# Designing a minibinder against a ribonuclease P protein

An arginine on a loop, just after a proline, was the most distinctive residue of this site on the ribonuclease P protein component of Spirochaeta thermophila. Arginine offers a binder both a positive charge and a long side chain to lean against. The rest of the site ran across several strands to a short helix, and the starting design was a helical minibinder of 80 residues.

Target: MKRSLTKKERLARPKDIQRLFLEGRKVRVKGAGLTFIENGRDYCRILFVVPRSIKSKVERNRLKRVARECVRLQKDLLPPGYDLALILFPGDYLYEARMEQFRSLLKAAELVGEMDRIS

Starting design: ELFSRVVKAAARLLDAGAKDEETFQFQLELIAYIVDEFFSPEERREFLEQLLRNVKNPQARERVRRFFRETFPEFEERFQ

Modelled complex:
Amino acid sequence: MKRSLTKKERLARPKDIQRLFLEGRKVRVKGAGLTFIENGRDYCRILFVVPRSIKSKVERNRLKRVARECVRLQKDLLPPGYDLALILFPGDYLYEARMEQFRSLLKAAELVGEMDRIS
Amino acid sequence: ELFSRVVKAAARLLDAGAKDEETFQFQLELIAYIVDEFFSPEERREFLEQLLRNVKNPQARERVRRFFRETFPEFEERFQ
């Protein structure tokens, strides 16, 4: 189970989130967005943002779960040392398309190198 | 102060994204997350007022006003 997300990998402190928003770099693909900044640690911390415009709690929870799984299953693609916020926008996207959205965001952010060359 | 810095950063993001609907919506949702998580209802009102003064694009200002009205119940009476 080497692809779990632990409590230390959760970005939760208000000042850390505000710093990410204020100073972070931002990239977008169709259906998803990523904000990121170097954090000075040897691991990543991640925030899952669910659009406020989604009123259904069931749908918000589902989208957050999908986002969490996309990162968890592809955690080895992330270089260490970043705070990140991932947002998935609603849409008729299959699970594999969501997985590709995350990979495309990493490419747009220039955070993917070694694994991309092996595939 | 931090509040003023967030207002100015948010306005800059919204003006930069005004030409592209998906980018603008992305930036609005990030701003809404900050507002929802960190501001009381009274602070949200002050934030919106300052944000609208700092967004330069008139169409962007109207979209921001509409978004906040639809997203936060305390803003439904904003058009008095």

All structures and verdicts on binding here came from computation, and none from measurement. Each trial mutated the binder and was compared with the reference, the best design up to that point.

## The Arg52 loop and the neighboring strands

Trial 1, E29Y+Y33I, was strongly disfavored by the calculation. In binder helix 2, Glu29 had hydrogen-bonded to Ser53 and the backbone of the target's arginine loop, while Tyr33 had rested on target Leu47 and Val49. The variant could not be placed reliably, so neither mutation could be blamed alone.

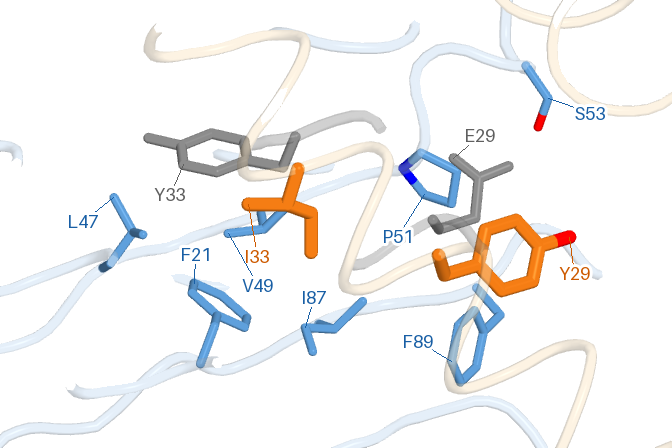
E29Y+Y33I near target Leu47, Val49, Pro51 and Ser53, with old side chains gray, new ones orange and target residues blue. Here and below, any dashes link polar atoms that lie close in one sampled model; the text follows the consensus of the predictions, so the two can differ.

In trial 2, T23E left predicted binding essentially unchanged. This helix 2 position traded a hydrogen bond to target Arg28 for a salt bridge, while binder Leu13 lost touch with target Lys26. An extra charge pair evidently need not pay, and Thr23 stayed.

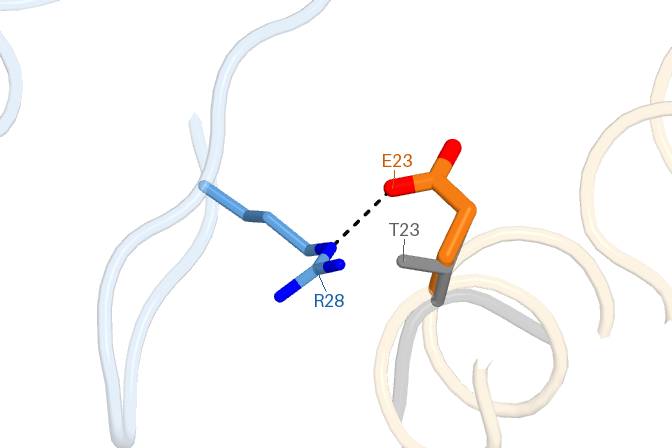
T23E beside target Arg28.

T71D, in trial 3, was predicted to strengthen binding greatly. Thr71 in binder helix 4 had simply lain against target Arg52, whereas aspartate formed a salt bridge with it. Binder Phe67 and Phe68 also closed against the arginine, although hydrogen bonds to target Ser53 and Lys55 were lost. A complementary charge with aromatic packing around it probably explained the gain, and this variant became the reference.

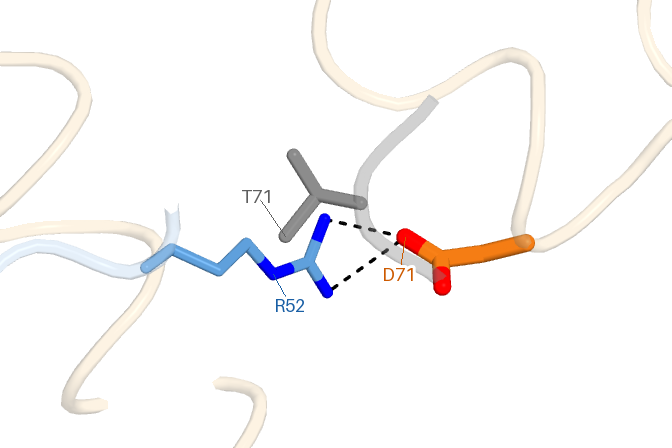
T71D at target Arg52, with the old binder laid onto the new pose.

## The edge by Leu22 and Arg28

The calculation favored A9G+E22G in trial 4, and both glycines were carried forward. Ala9 in binder helix 1 had touched target Leu22, and Glu22 in helix 2 had formed a salt bridge with target Arg28. The glycines only grazed those partners. The contacts did not explain the gain, but this salt bridge was evidently dispensable.

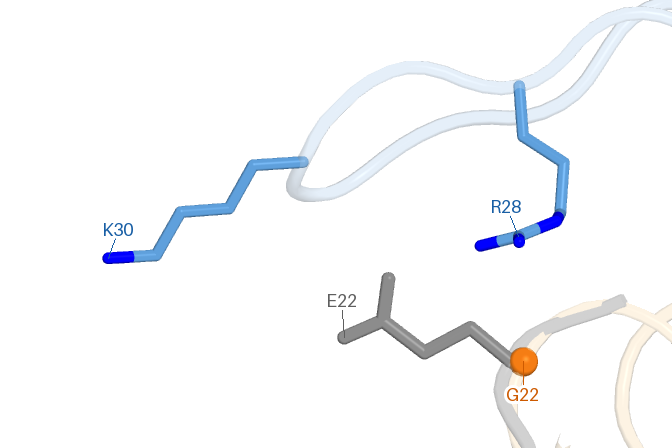
E22G near target Arg28 and Lys30.

Trial 5 combined A10G+F26I, with no appreciable change in predicted binding, and the reference stood. Binder position 10 brushed target Leu22 either way. Binder Phe26 had spread over target Lys26, Arg28, Gly33, Leu34, Ile87 and Phe89, while isoleucine reached only Lys26 and Arg28. New contacts elsewhere, including binder Gln25 against target Phe89, may have compensated.

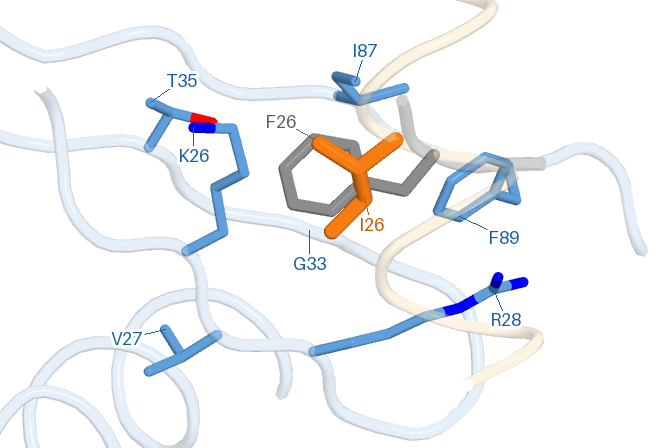
F26I among target Lys26, Arg28, Gly33, Ile87 and Phe89.

## Where helices 2 and 4 meet the target

G9Y+E29R+L30I+Y33W was predicted to weaken binding severely in trial 6. The model found no trustworthy arrangement for the complex. Binder Glu29 had hydrogen-bonded to the backbone of target Arg52, while binder Leu30 and Tyr33 had both touched target Phe21. Placing a positive charge near Arg52 and adding bulk at positions 9 and 33 were plausible causes, though neither was isolated.

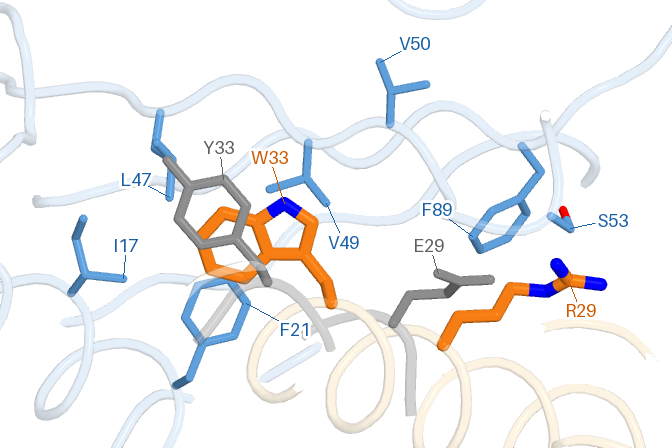
Y33W and E29R near target Ile17, Phe21, Leu47, Val49 and Ser53.

For F67Y in trial 7, the calculation showed no real preference. Tyrosine in binder helix 4 still leaned on target Arg52, although the backbone hydrogen bond from this position disappeared. Either aromatic ring seemed adequate, and Phe67 remained.

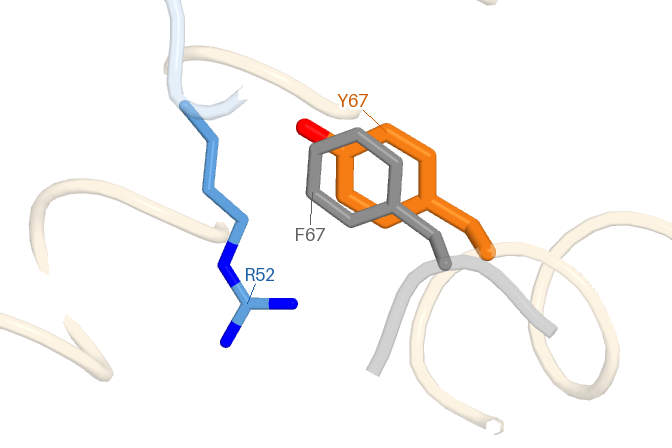
F67Y against target Arg52.

Trial 8, R5M+E29F+F68Y+D71Y, was disfavored by the calculation. Binder Phe29 touched target Val49, Pro51, Ile87 and Phe89 but gave up the hydrogen bond to the loop backbone. Binder Tyr71 met target Arg52 without a salt bridge, Tyr68 lost steady contact, and Met5 only skimmed the target. The added nonpolar contact apparently failed to repay the losses around the arginine.

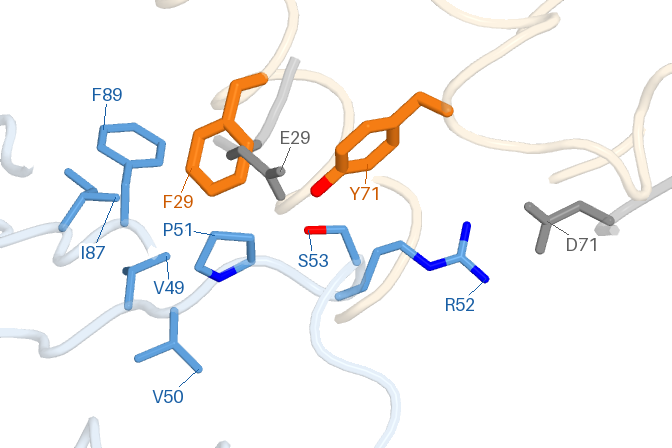
E29F and D71Y near target Val49, Pro51, Arg52, Ile87 and Phe89.

With E29F+L30Y in trial 9, predicted binding weakened sharply. Phenylalanine again removed the hydrogen bond at binder position 29. Where binder Leu30 had touched target Phe21 and Lys26, tyrosine reached Leu20, Phe21, Thr35, Ala85 and Ile87. Binder Ala32 also parted from target Arg52. The larger rings may have shifted helix 2, and their wider reach did not make a better design.

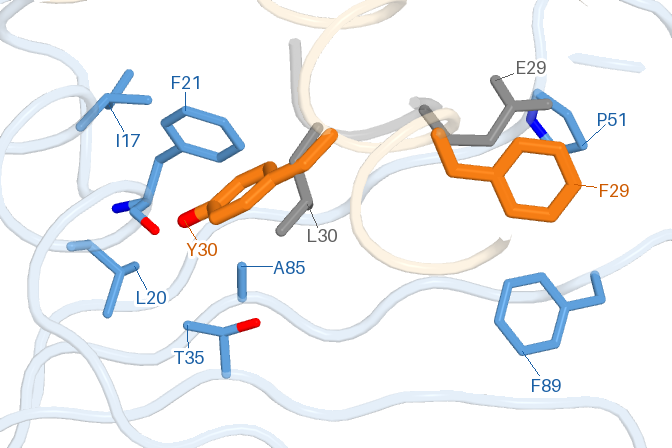
L30Y and E29F near target Leu20, Phe21, Thr35, Pro51 and Phe89.

## The target helix from Pro14 to Leu22

F38L made little difference to the calculation in trial 10 and was not retained. Leucine in binder helix 2 covered target Pro14 and Ile17, as phenylalanine had. This patch seemed to accept a hydrophobic side chain with or without a ring.

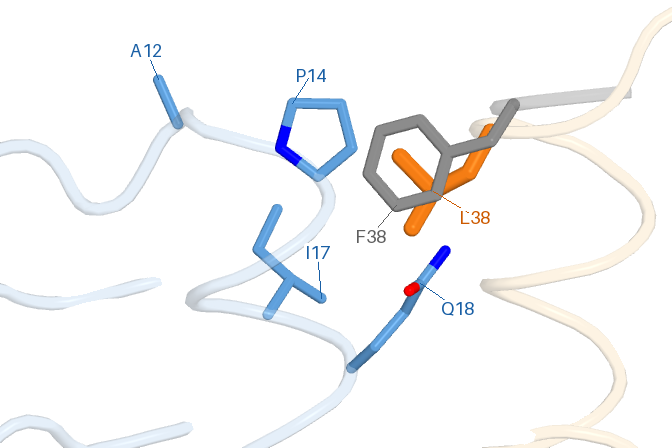
F38L by target Pro14 and Ile17.

Trial 11 introduced R5N+V6Y+G22P+D71V, and predicted binding held about level. Binder Tyr6 added target Gln18 to the existing Leu22 contact, binder Pro22 met target Arg28, and Asn5 made only a glancing contact. Binder Val71 touched target Arg52 and Ser53 without a salt bridge, while binder Glu29 regained its hydrogen bond to Ser53. Gains elsewhere may therefore have offset the loss of Asp71. The reference was kept.

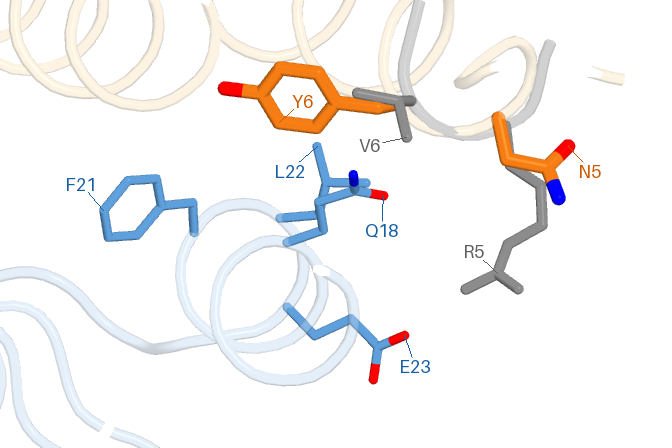
V6Y and R5N near target Gln18, Phe21 and Leu22.

L2S+F26I+Q27N+R66K, in trial 12, was predicted to strengthen binding and became the reference. Binder Gln27 had merely touched target Lys26, but the shorter asparagine hydrogen-bonded to it and also met target Phe21. Binder Ala10 and Leu13 settled against Phe21 too. Binder Ile26 covered less than phenylalanine had, touching target Lys26 and Gly33, while Ser2 grazed the target and Lys66 made no lasting contact. A closer fit around Phe21 was a plausible cause, but no single mutation could be credited.

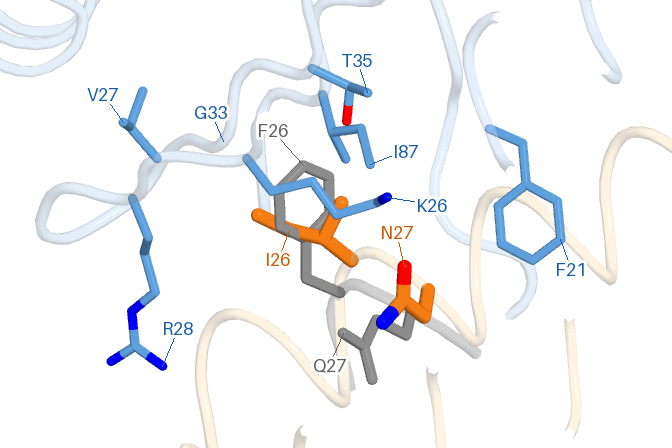
F26I and Q27N near target Phe21, Lys26, Arg28 and Gly33.

In trial 13, L13F was heavily disfavored by the calculation. Leu13 in binder helix 1 had touched both target Phe21 and Leu22, and phenylalanine kept only Leu22. Binder Ala10, Asn27 and Ile31 also lost Phe21, which instead met binder Tyr33. The ring probably did not fit the space that leucine had filled, disturbing the whole cluster.

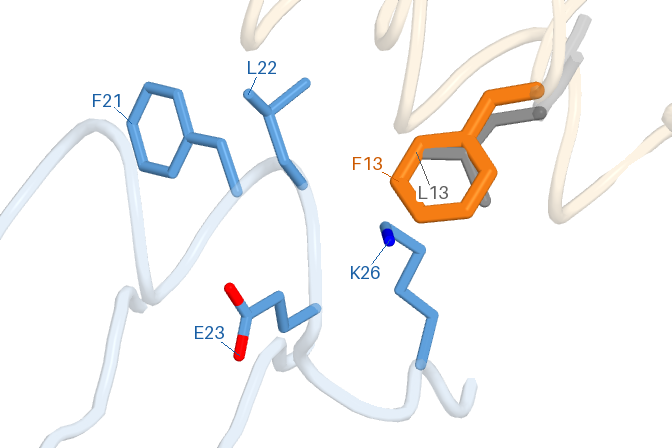
L13F near target Phe21, Leu22 and Lys26.

## Helices 1 and 2, from Phe21 across to Phe89

The calculation was indifferent to Q25D+Q50K in trial 14, so neither was kept. Binder Asp25 preserved the contact with target Phe89 and added a salt bridge to target Arg28, while position 50 in binder helix 3 stayed clear of the target. As in trial 2, pairing a charge with Arg28 brought no evident benefit.

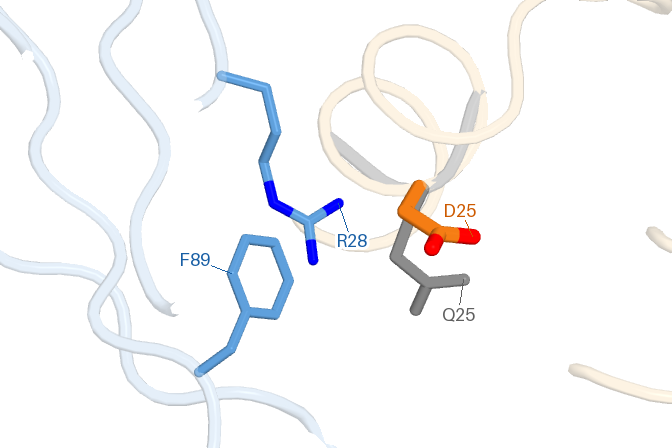
Q25D with target Arg28 and Phe89.

Trial 15, A10Q, was predicted to weaken binding. Ala10 in binder helix 1 had sat against target Phe21, whereas glutamine met target Leu22. Binder Leu13, Asn27 and Ile31 all lost Phe21, much as in trial 13. Since glycine had been tolerated here in trial 5, a small side chain probably left the room that the target's ring needed.

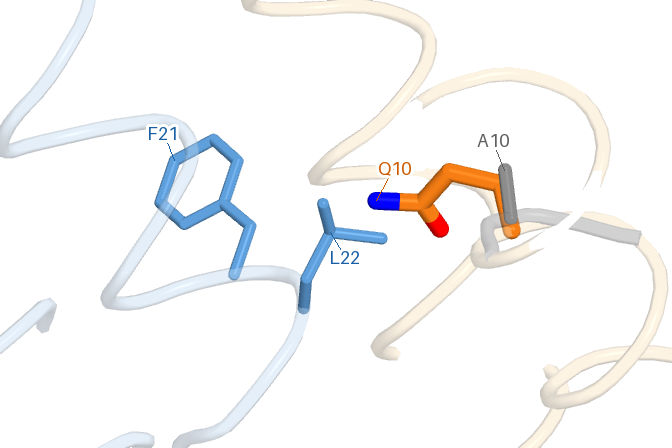
A10Q beside target Phe21 and Leu22.

The calculation disfavored N27E+E29I+I31L+D36Y in trial 16. Binder Glu27 lost both the hydrogen bond to target Lys26 and the contact with target Phe21, though binder Leu31 still touched that ring. Binder Ile29 could not hydrogen-bond to the backbone of target Arg52, and binder Tyr36 replaced a salt bridge to that arginine with simple packing. These polar losses likely mattered, in unknown proportions.

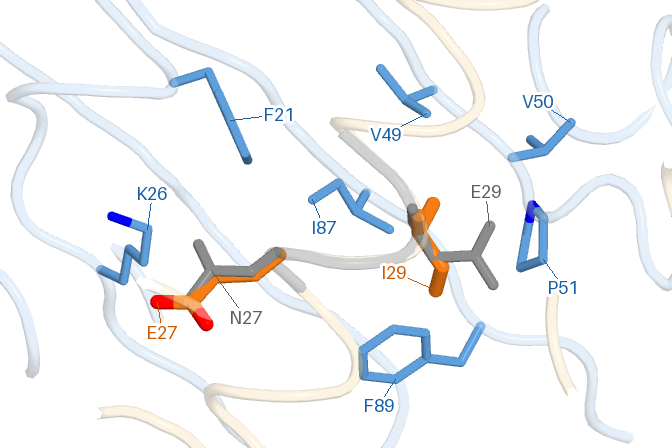
E29I and N27E near target Phe21, Lys26, Pro51, Ile87 and Phe89.

E21P, in trial 17, had little effect on predicted binding and was set aside. Both glutamate and proline only brushed target Arg28. Proline is often tolerated near the start of a helix, as it seemed to be here in binder helix 2.

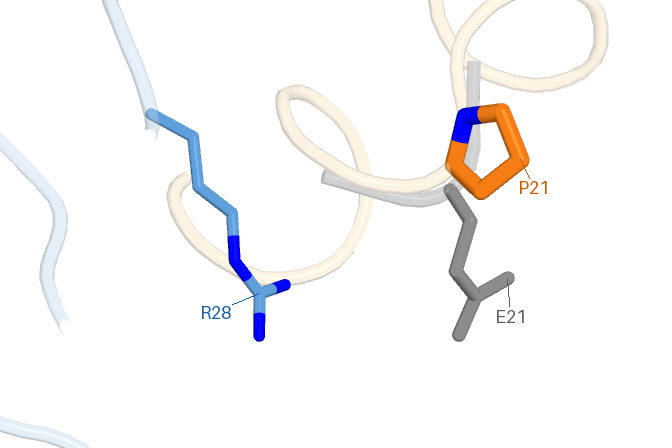
E21P near target Arg28.

Trial 18 made L13M+E21K+T23A+Q25H, which was predicted to weaken binding. Binder Met13 kept target Leu22 but lost target Phe21, as did binder Ala10, Asn27 and Ile31. Binder Lys21 and Ala23 gave up faint contacts, and His25 still touched target Phe89. The resemblance to trial 13 suggested that position 13 needed leucine's particular shape, although methionine was not tested alone.

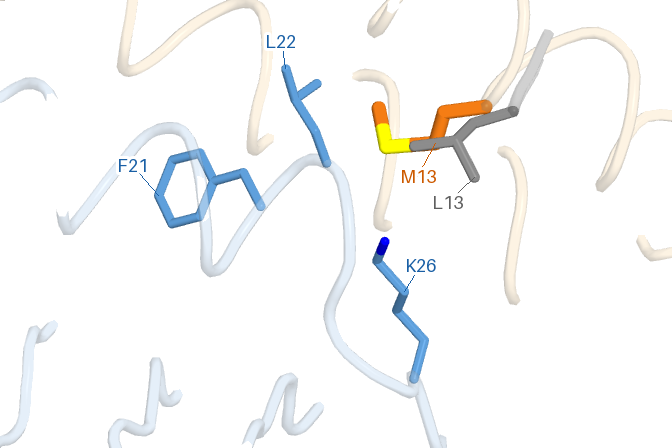
L13M near target Phe21, Leu22 and Lys26.

In trial 19, A10L+L13F+I26N+Y33L was strongly disfavored by the calculation. No dependable model of the complex emerged. The mutations enlarged binder Ala10 and Leu13 beside target Phe21, made binder position 26 polar, and removed the binder tyrosine that had covered target Ile17, Leu47 and Val49. L13F had already been costly alone, and the others' contributions could not be separated.

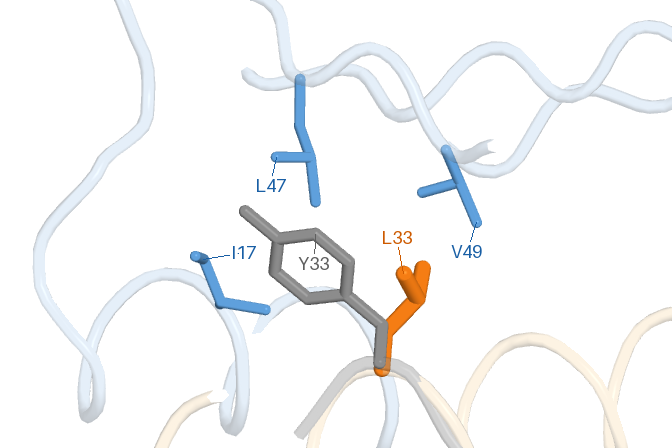
Y33L near target Ile17, Leu47 and Val49, with the variant laid onto the earlier design's pose.

## The interface as a whole

The best design was the reference from trial 12, carrying L2S+A9G+E22G+F26I+Q27N+R66K+T71D. Its interface was modelled with confidence, and it was predicted to bind far more strongly than the starting design.

Final design: ESFSRVVKGAARLLDAGAKDEGTFQINLELIAYIVDEFFSPEERREFLEQLLRNVKNPQARERVRKFFREDFPEFEERFQ

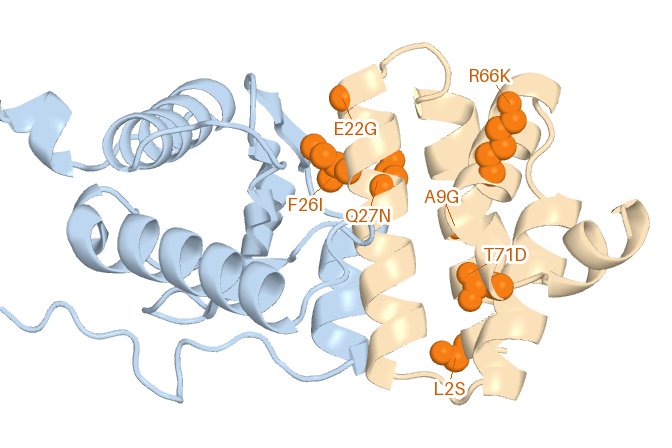
The final complex, with the target pale blue, the binder pale orange and side chains that differ from the start shown as orange spheres.

The predictions favored a binder built around two target residues, Arg52 and Phe21. At Arg52, they favored acidic side chains at binder positions 36 and 71, with aromatic rings at 67 and 68. Asp71 had the clearest support, though one combination tolerated valine. Binder Glu29 hydrogen-bonded to the loop backbone, and every variant replacing it was disfavored, always with other mutations present.

At target Phe21, the predictions favored a close fit: a small residue at binder position 10, leucine at 13, and aliphatic side chains at 30, 31 and 34, with Asn27 also hydrogen-bonding to target Lys26. Binder Tyr33 covered target Ile17, Leu47 and Val49, and no combination replacing it gave a reliable complex. Binder position 38 accepted phenylalanine or leucine against target Pro14 and Ile17.

Extra salt bridges to target Arg28 offered no predicted advantage. The changes to avoid, by these calculations, were those that crowded target Phe21 or traded the polar contacts at the Arg52 loop for hydrophobic bulk.